The target is large ribosomal subunit protein bL21, from bacteria.

Target sequence: MYAILNIGGKSYKISKDSEILVDLREAKEGEKLSFNTVTLFRDEKEIIVGTPYVDKIKVDAKVVDPLVKGEKQTVFKYKSKTNYRVKTGHRQKFTLIKITDIKAAKATAAAE

Starting nanobody, numbered sequentially along the chain: QVQLQESGGGLVQPGGSLRLSCSASGSDFSIYSMGWYRQALGKQRELVANIFSDGITAYIDSVKGRFTISRDNAKNMVYLQMNSLKPEDTAVYFCNAIDDSYPYLGPDDFYWGQGTQVTVSS

Structure prediction before any mutation:
């Protein structure tokens, strides 16, 4: 099972327990997040392509580290690599999250 | 690592056909999931068709029965046969590749071609 998730205009391939680096966001360690921006979902039973999103799939996540700096943290997001190096006045900042569940969304807009 | 180049776009009348091709280089193509995305003017880019590394295909409903995605791993090629084209199919079409051997990937590991324009107009 895996999904393609769009966060902040960027695409991620994820599965349960994936740890991904997303663009810096205001969050606290342990904070729970939920996303409904799945563009492709596949499990053993079905494959669903979103137009643009798969409405029935929700992704839950937990903030592991609200602030991660620089390329030294790439071990958590999968080893991406370029030979290009930017001077120290330009350090990218990220939030590290863990995907805790990828599940069918219920009709959560019901009362309460 | 993967470098992608699309071809086969053009201007065609409604009901016509086009065959898009995507040439992949720089890695073992057989372990990649390949997709065709499209972006119409003023709209978000959307996945149209995907062929996984195991050969299974998926399509958005609006193109089922009209579009066929296929791959030739020996030639490092992915194709999109587009039949019965409609004006709403007008968009830039992008080839996409991601490595299916990794359980998760970030945005830098989504490989994209430069895009090829498809225009369906009377």

All the structures and outcomes here are computed predictions, with no binding measurements behind them.

The first trial is Tyr104→Glu, in the binder's CDR3 loop, and it brings a predicted gain. The tyrosine only rests against the target's Ser18, while glutamate keeps that contact and adds a hydrogen bond. A carboxylate is a good partner for a serine hydroxyl, which probably explains the improvement. This design becomes the running best.

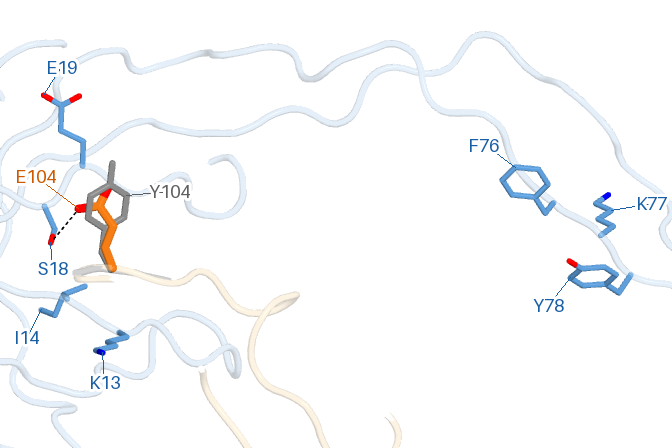
Tyr104→Glu near the target's Lys13, Ser18 and Glu19, with the old side chain in gray, the new one in orange and target residues in blue. Here and below, any dashes link polar atoms that lie close in one sampled model; the text follows the consensus of the predictions, so the two can differ.

Next door, Pro103→Lys leaves the prediction essentially unchanged. The proline only skims the target's Lys13, Ile14, Ser15 and Ser18. Lysine settles against Ser15 but finds no salt bridge or hydrogen bond, so its charge seems to add little. The mutation is not kept.

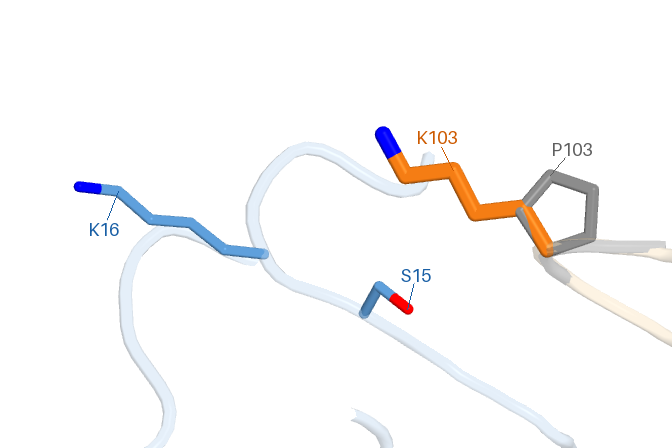
Pro103→Lys beside the target's Ser15 and Lys16.

Leu105→Pro, also in CDR3, causes a large predicted loss. The leucine lies against Lys13, in one of the target's strands, and the two residues share a backbone-to-backbone hydrogen bond. With proline, the binder can no longer be placed reliably. Proline lacks an amide hydrogen and restricts the backbone's shape, either of which could upset that pairing.

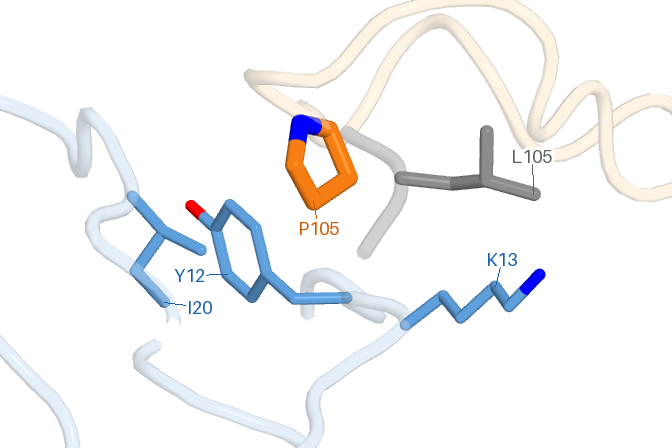
Leu105→Pro with the target's Tyr12, Lys13 and Ile20.

Pairing Ile56→Glu in CDR2 with Phe110→Ser in CDR3 also gives a large predicted loss. Ile56 only grazes the target's Arg42 and Ile47, whereas Phe110 nestles against Ile4, Ser11, Tyr12 and Lys13. The variant has no dependable binding position. Losing the aromatic ring is the likelier cause, though this trial cannot separate the two mutations.

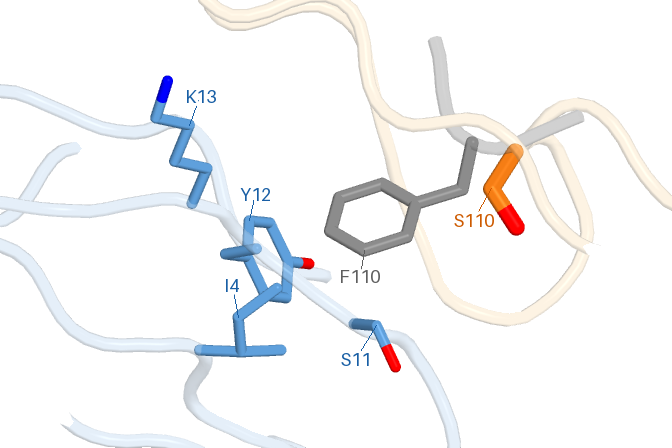
Phe110→Ser, laid onto the earlier design's pose, with the target's Ile4, Ser11, Tyr12 and Lys13.

Phe110→Lys is tried alone, and the predicted loss is again large. The lysine makes no lasting contact where the ring used to sit, and the interface shifts. The binder's Ile56 now leans on the target's Arg42, Asp99 hydrogen-bonds to Lys13 through the backbone, and Asp100 hydrogen-bonds to Tyr2. Meanwhile Glu104 lets go of Ser18, and Leu105 loses its backbone bond to Lys13. The ring appears to hold CDR3 in place in a way that a flexible, charged chain cannot.

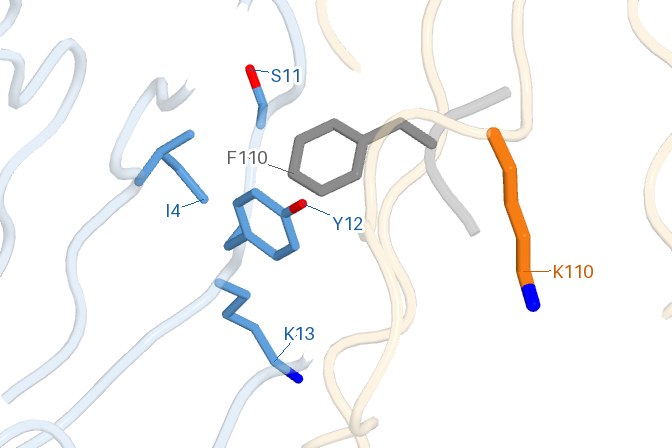
Phe110→Lys with the target's Ile4, Ser11, Tyr12 and Lys13.

In CDR2, Phe52→Val produces a steep predicted loss. The phenylalanine spans the target's Tyr2, Leu40, Arg42 and Ile47, a largely nonpolar patch of strand residues. With valine, no convincing complex emerges. Valine is hydrophobic too, but is probably too short to cover this surface.

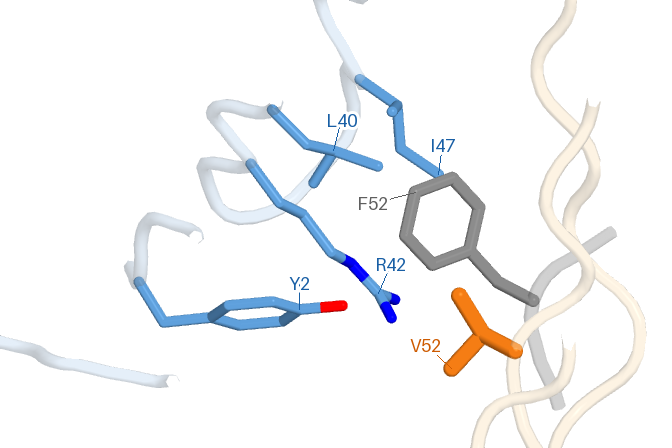
Phe52→Val with the target's Tyr2, Leu40, Arg42 and Ile47.

A large predicted loss follows Phe110→Pro as well. The broad contact with the target's Ile4 and the stretch from Ser11 to Lys13 gives way to an uncertain placement of the whole binder. Proline's small, nonpolar ring seems a poor substitute for an aromatic face, and it may also distort the loop.

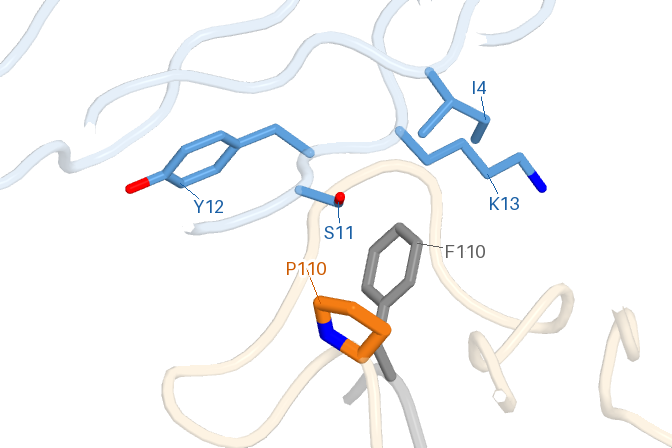
Phe110→Pro with the target's Ile4, Ser11, Tyr12 and Lys13.

Asp99→Glu lengthens a CDR3 side chain by one carbon and results in a predicted loss. Both residues carry the same charge and only brush the target's Lys13, so the contacts do not explain the difference. Asp99 stays.

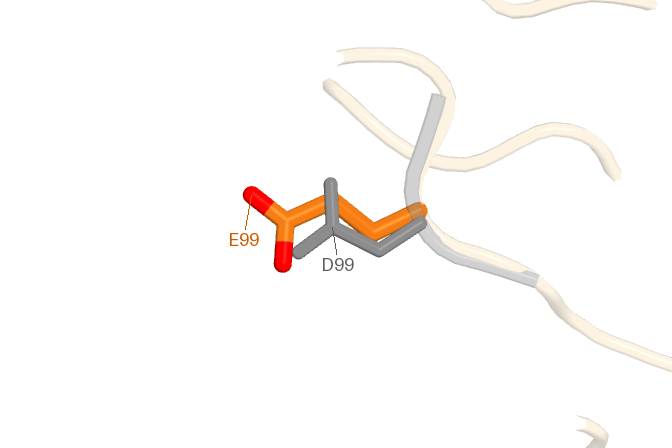
Asp99→Glu, with no target residue close enough to be drawn.

The next trial combines Gly106→Asp and Pro107→Thr in CDR3, for a large predicted loss. Gly106 has only slight contact with the target's Ser11 and Tyr12, while Pro107 sits against Lys10 and Tyr12. The variant finds no reliable position on the target. Removing the proline's packing and rigidity could be responsible, as could the new charge at 106, and the two cannot be told apart here.

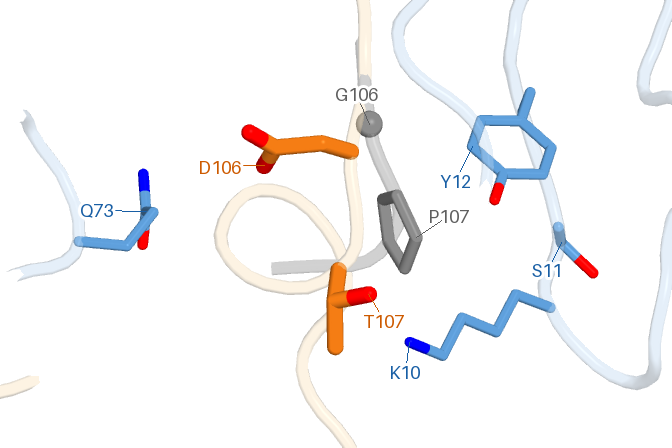
Gly106→Asp and Pro107→Thr with the target's Lys10, Ser11, Tyr12 and Gln73.

Gly106→His, on its own, delivers a predicted gain. Where glycine hardly reaches the target, histidine fits against Tyr12, Ile20 and Leu21 and hydrogen-bonds to the backbone of Leu21. Its ring seems well suited to this spot, offering a flat face to nonpolar side chains and a polar edge to the backbone. The running best now carries Glu104 and His106.

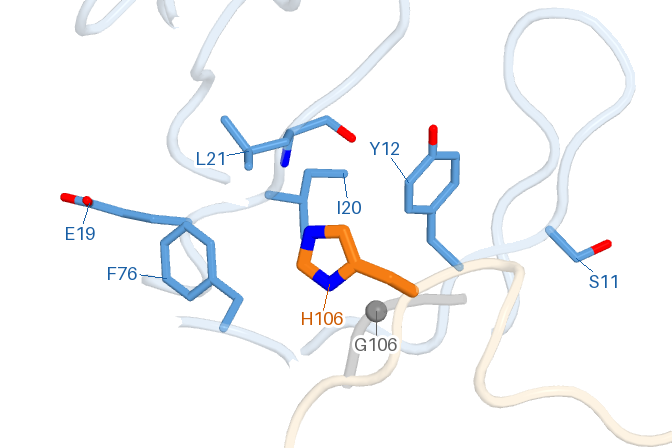
Gly106→His with the target's Tyr12, Ile20 and Leu21.

Leu105→Pro is tried on this new background and once more gives a large predicted loss. The leucine still provides packing and a backbone bond at the target's Lys13, and with proline the complex is again poorly defined. The contacts added by His106 apparently cannot compensate.

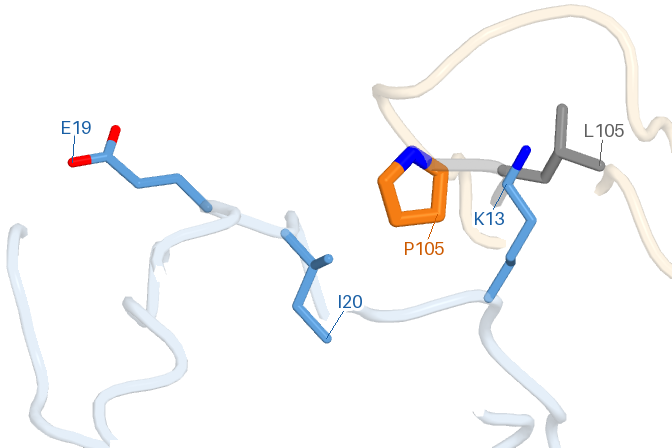
Leu105→Pro with the target's Lys13, Glu19 and Ile20.

Phe52→Gln together with Phe110→Pro leads to a heavy predicted loss. This removes the ring covering the target's Tyr2 and Leu40 as well as the one beside Ile4 and Tyr12, and no credible binding position remains. Pro110 was already damaging alone, so the trial says little about glutamine at 52.

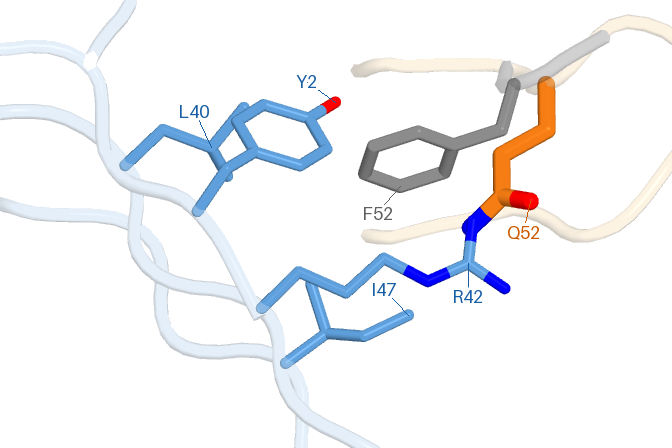
Phe52→Gln, laid onto the earlier design's pose, with the target's Tyr2, Leu40, Arg42 and Ile47.

Two CDR2 mutations, Phe52→Leu and Ile56→Tyr, also come out as a large predicted loss. Phe52 sits squarely on its target patch, with Ile56 at the fringe near Arg42 and Ile47, and the variant cannot be placed with any certainty. Leucine may lack the flat face that the patch favors, or tyrosine may crowd its edge.

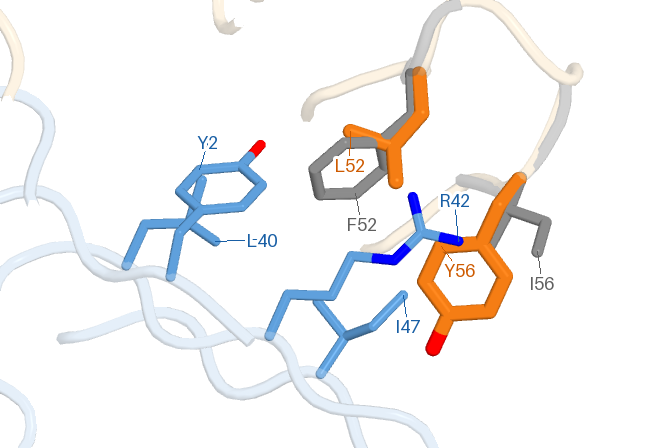
Phe52→Leu and Ile56→Tyr, laid onto the earlier design's pose, with the target's Tyr2, Leu40, Arg42 and Ile47.

With Leu105→Phe, the predicted loss is large. Unlike proline, phenylalanine could in principle keep the backbone bond to the target's Lys13, yet the binder again has no settled position. Taken together, the substitutions suggest that this site needs both an ordinary backbone and a side chain of about leucine's size and shape.

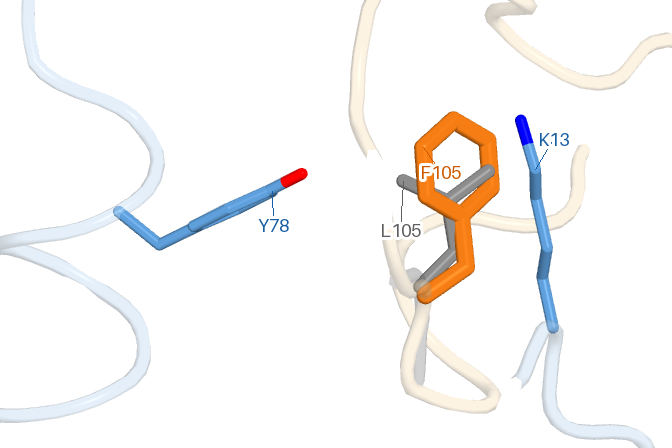
Leu105→Phe with the target's Lys13 and Tyr78.

Phe52→Tyr plus Pro103→Ser yields another large predicted loss. In the running best, Phe52 covers its usual patch and the backbone of Pro103 now hydrogen-bonds to the target's Ser15. The variant gives no trustworthy complex. Tyrosine's hydroxyl may not fit the patch, or serine may loosen CDR3. Lysine was tolerated at 103 on an earlier background, which casts some suspicion on the tyrosine without settling the matter.

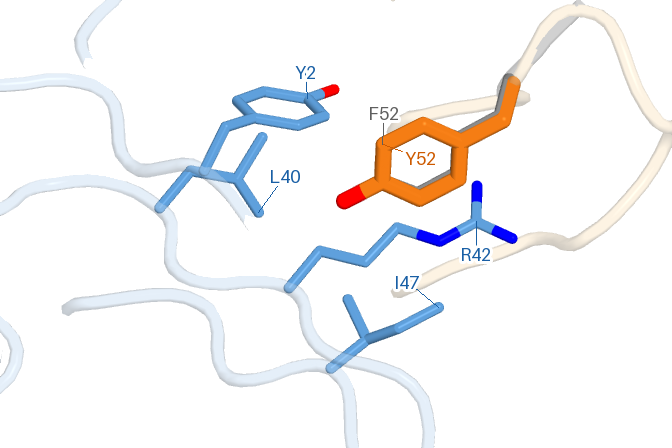
Phe52→Tyr, laid onto the earlier design's pose, with the target's Tyr2, Leu40, Arg42 and Ile47.

Ser33→His in CDR1 and Asp100→Glu in CDR3 together give a predicted gain. Ser33 only grazes the target's Tyr2, and histidine is similarly marginal against Tyr2 and Leu40. Asp100 is loosely in touch with Tyr2 and Lys13, but glutamate lies against Tyr2, hydrogen-bonds to it and makes a backbone hydrogen bond with Lys13. The longer reach at 100 is the more plausible explanation, although neither mutation is tested alone. Both join the running best.

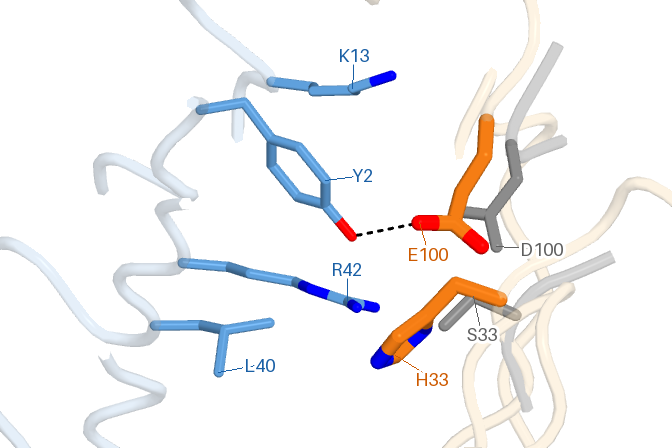
Ser33→His and Asp100→Glu with the target's Tyr2, Lys13, Leu40 and Arg42.

Phe110→Gln brings a large predicted loss. In place of the ring's packing against the target's Ile4, Ser11, Tyr12 and Lys13, there is no well-defined complex at all. Like the other replacements at 110, glutamine lacks a broad hydrophobic face, which seems to matter even with the added contacts elsewhere.

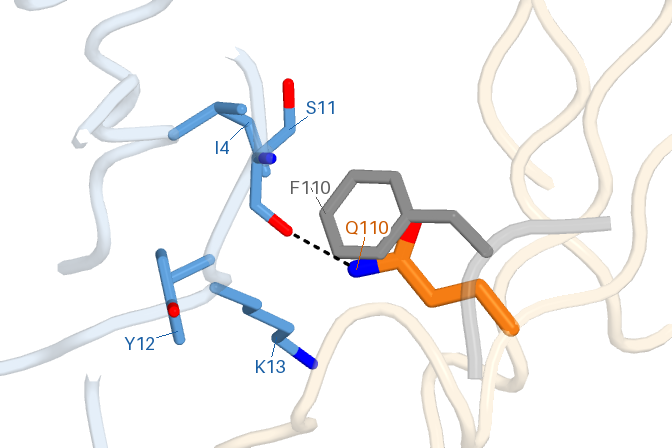
Phe110→Gln with the target's Ile4, Ser11, Tyr12 and Lys13.

The best design overall carries Ser33→His, Asp100→Glu, Tyr104→Glu and Gly106→His. It shows a large predicted gain over the starting nanobody, and its interface is modelled with confidence.

Final sequence: QVQLQESGGGLVQPGGSLRLSCSASGSDFSIYHMGWYRQALGKQRELVANIFSDGITAYIDSVKGRFTISRDNAKNMVYLQMNSLKPEDTAVYFCNAIDESYPELHPDDFYWGQGTQVTVSS

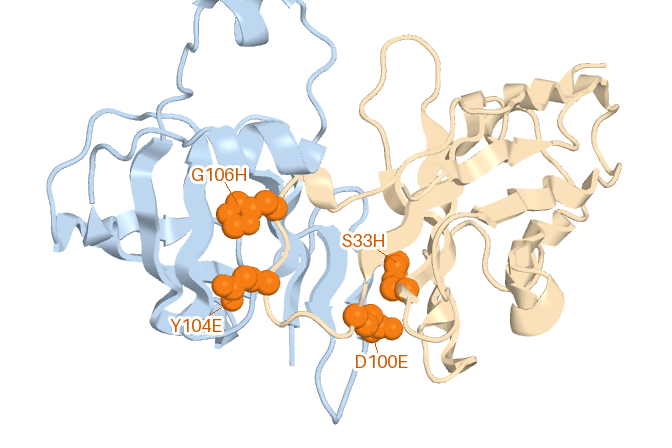
The final complex, with the target in pale blue, the binder in pale orange and the side chains that differ from the start as orange spheres.

For this target, the predictions favor a binder that covers its exposed strands with well-fitted nonpolar side chains. Phenylalanine is preferred at binder position 52, against the target's Tyr2, Leu40, Arg42 and Ile47, and at 110, against Ile4 and Ser11 through Lys13. Leucine suits 105, where the backbone pairs with the target's Lys13.

Around that core, the predictions favor side chains that both pack and hydrogen-bond: glutamate at 104 for the target's Ser18, histidine at 106 for Tyr12, Ile20 and Leu21, and probably glutamate at 100 for Tyr2, tested only alongside His33. The binder's Pro107 adds packing against the target's Lys10 and Tyr12.

Other contacts in the final model were never varied. The binder's Asp54 forms a salt bridge with the target's Arg42, its Tyr102 makes a backbone hydrogen bond with Lys13, and its Gln44 hydrogen-bonds to Tyr53. The binder's Leu47, Ala58 and Ile60 extend the nonpolar surface over the target's Leu40, Ile47, Val49 and Thr51.

The predictions argue against small, polar or charged replacements for Phe110, against shrinking Phe52, against proline or phenylalanine at 105, and against lengthening Asp99. They favor leaving the established packing intact and building on positions that sit close to the target but make little use of it.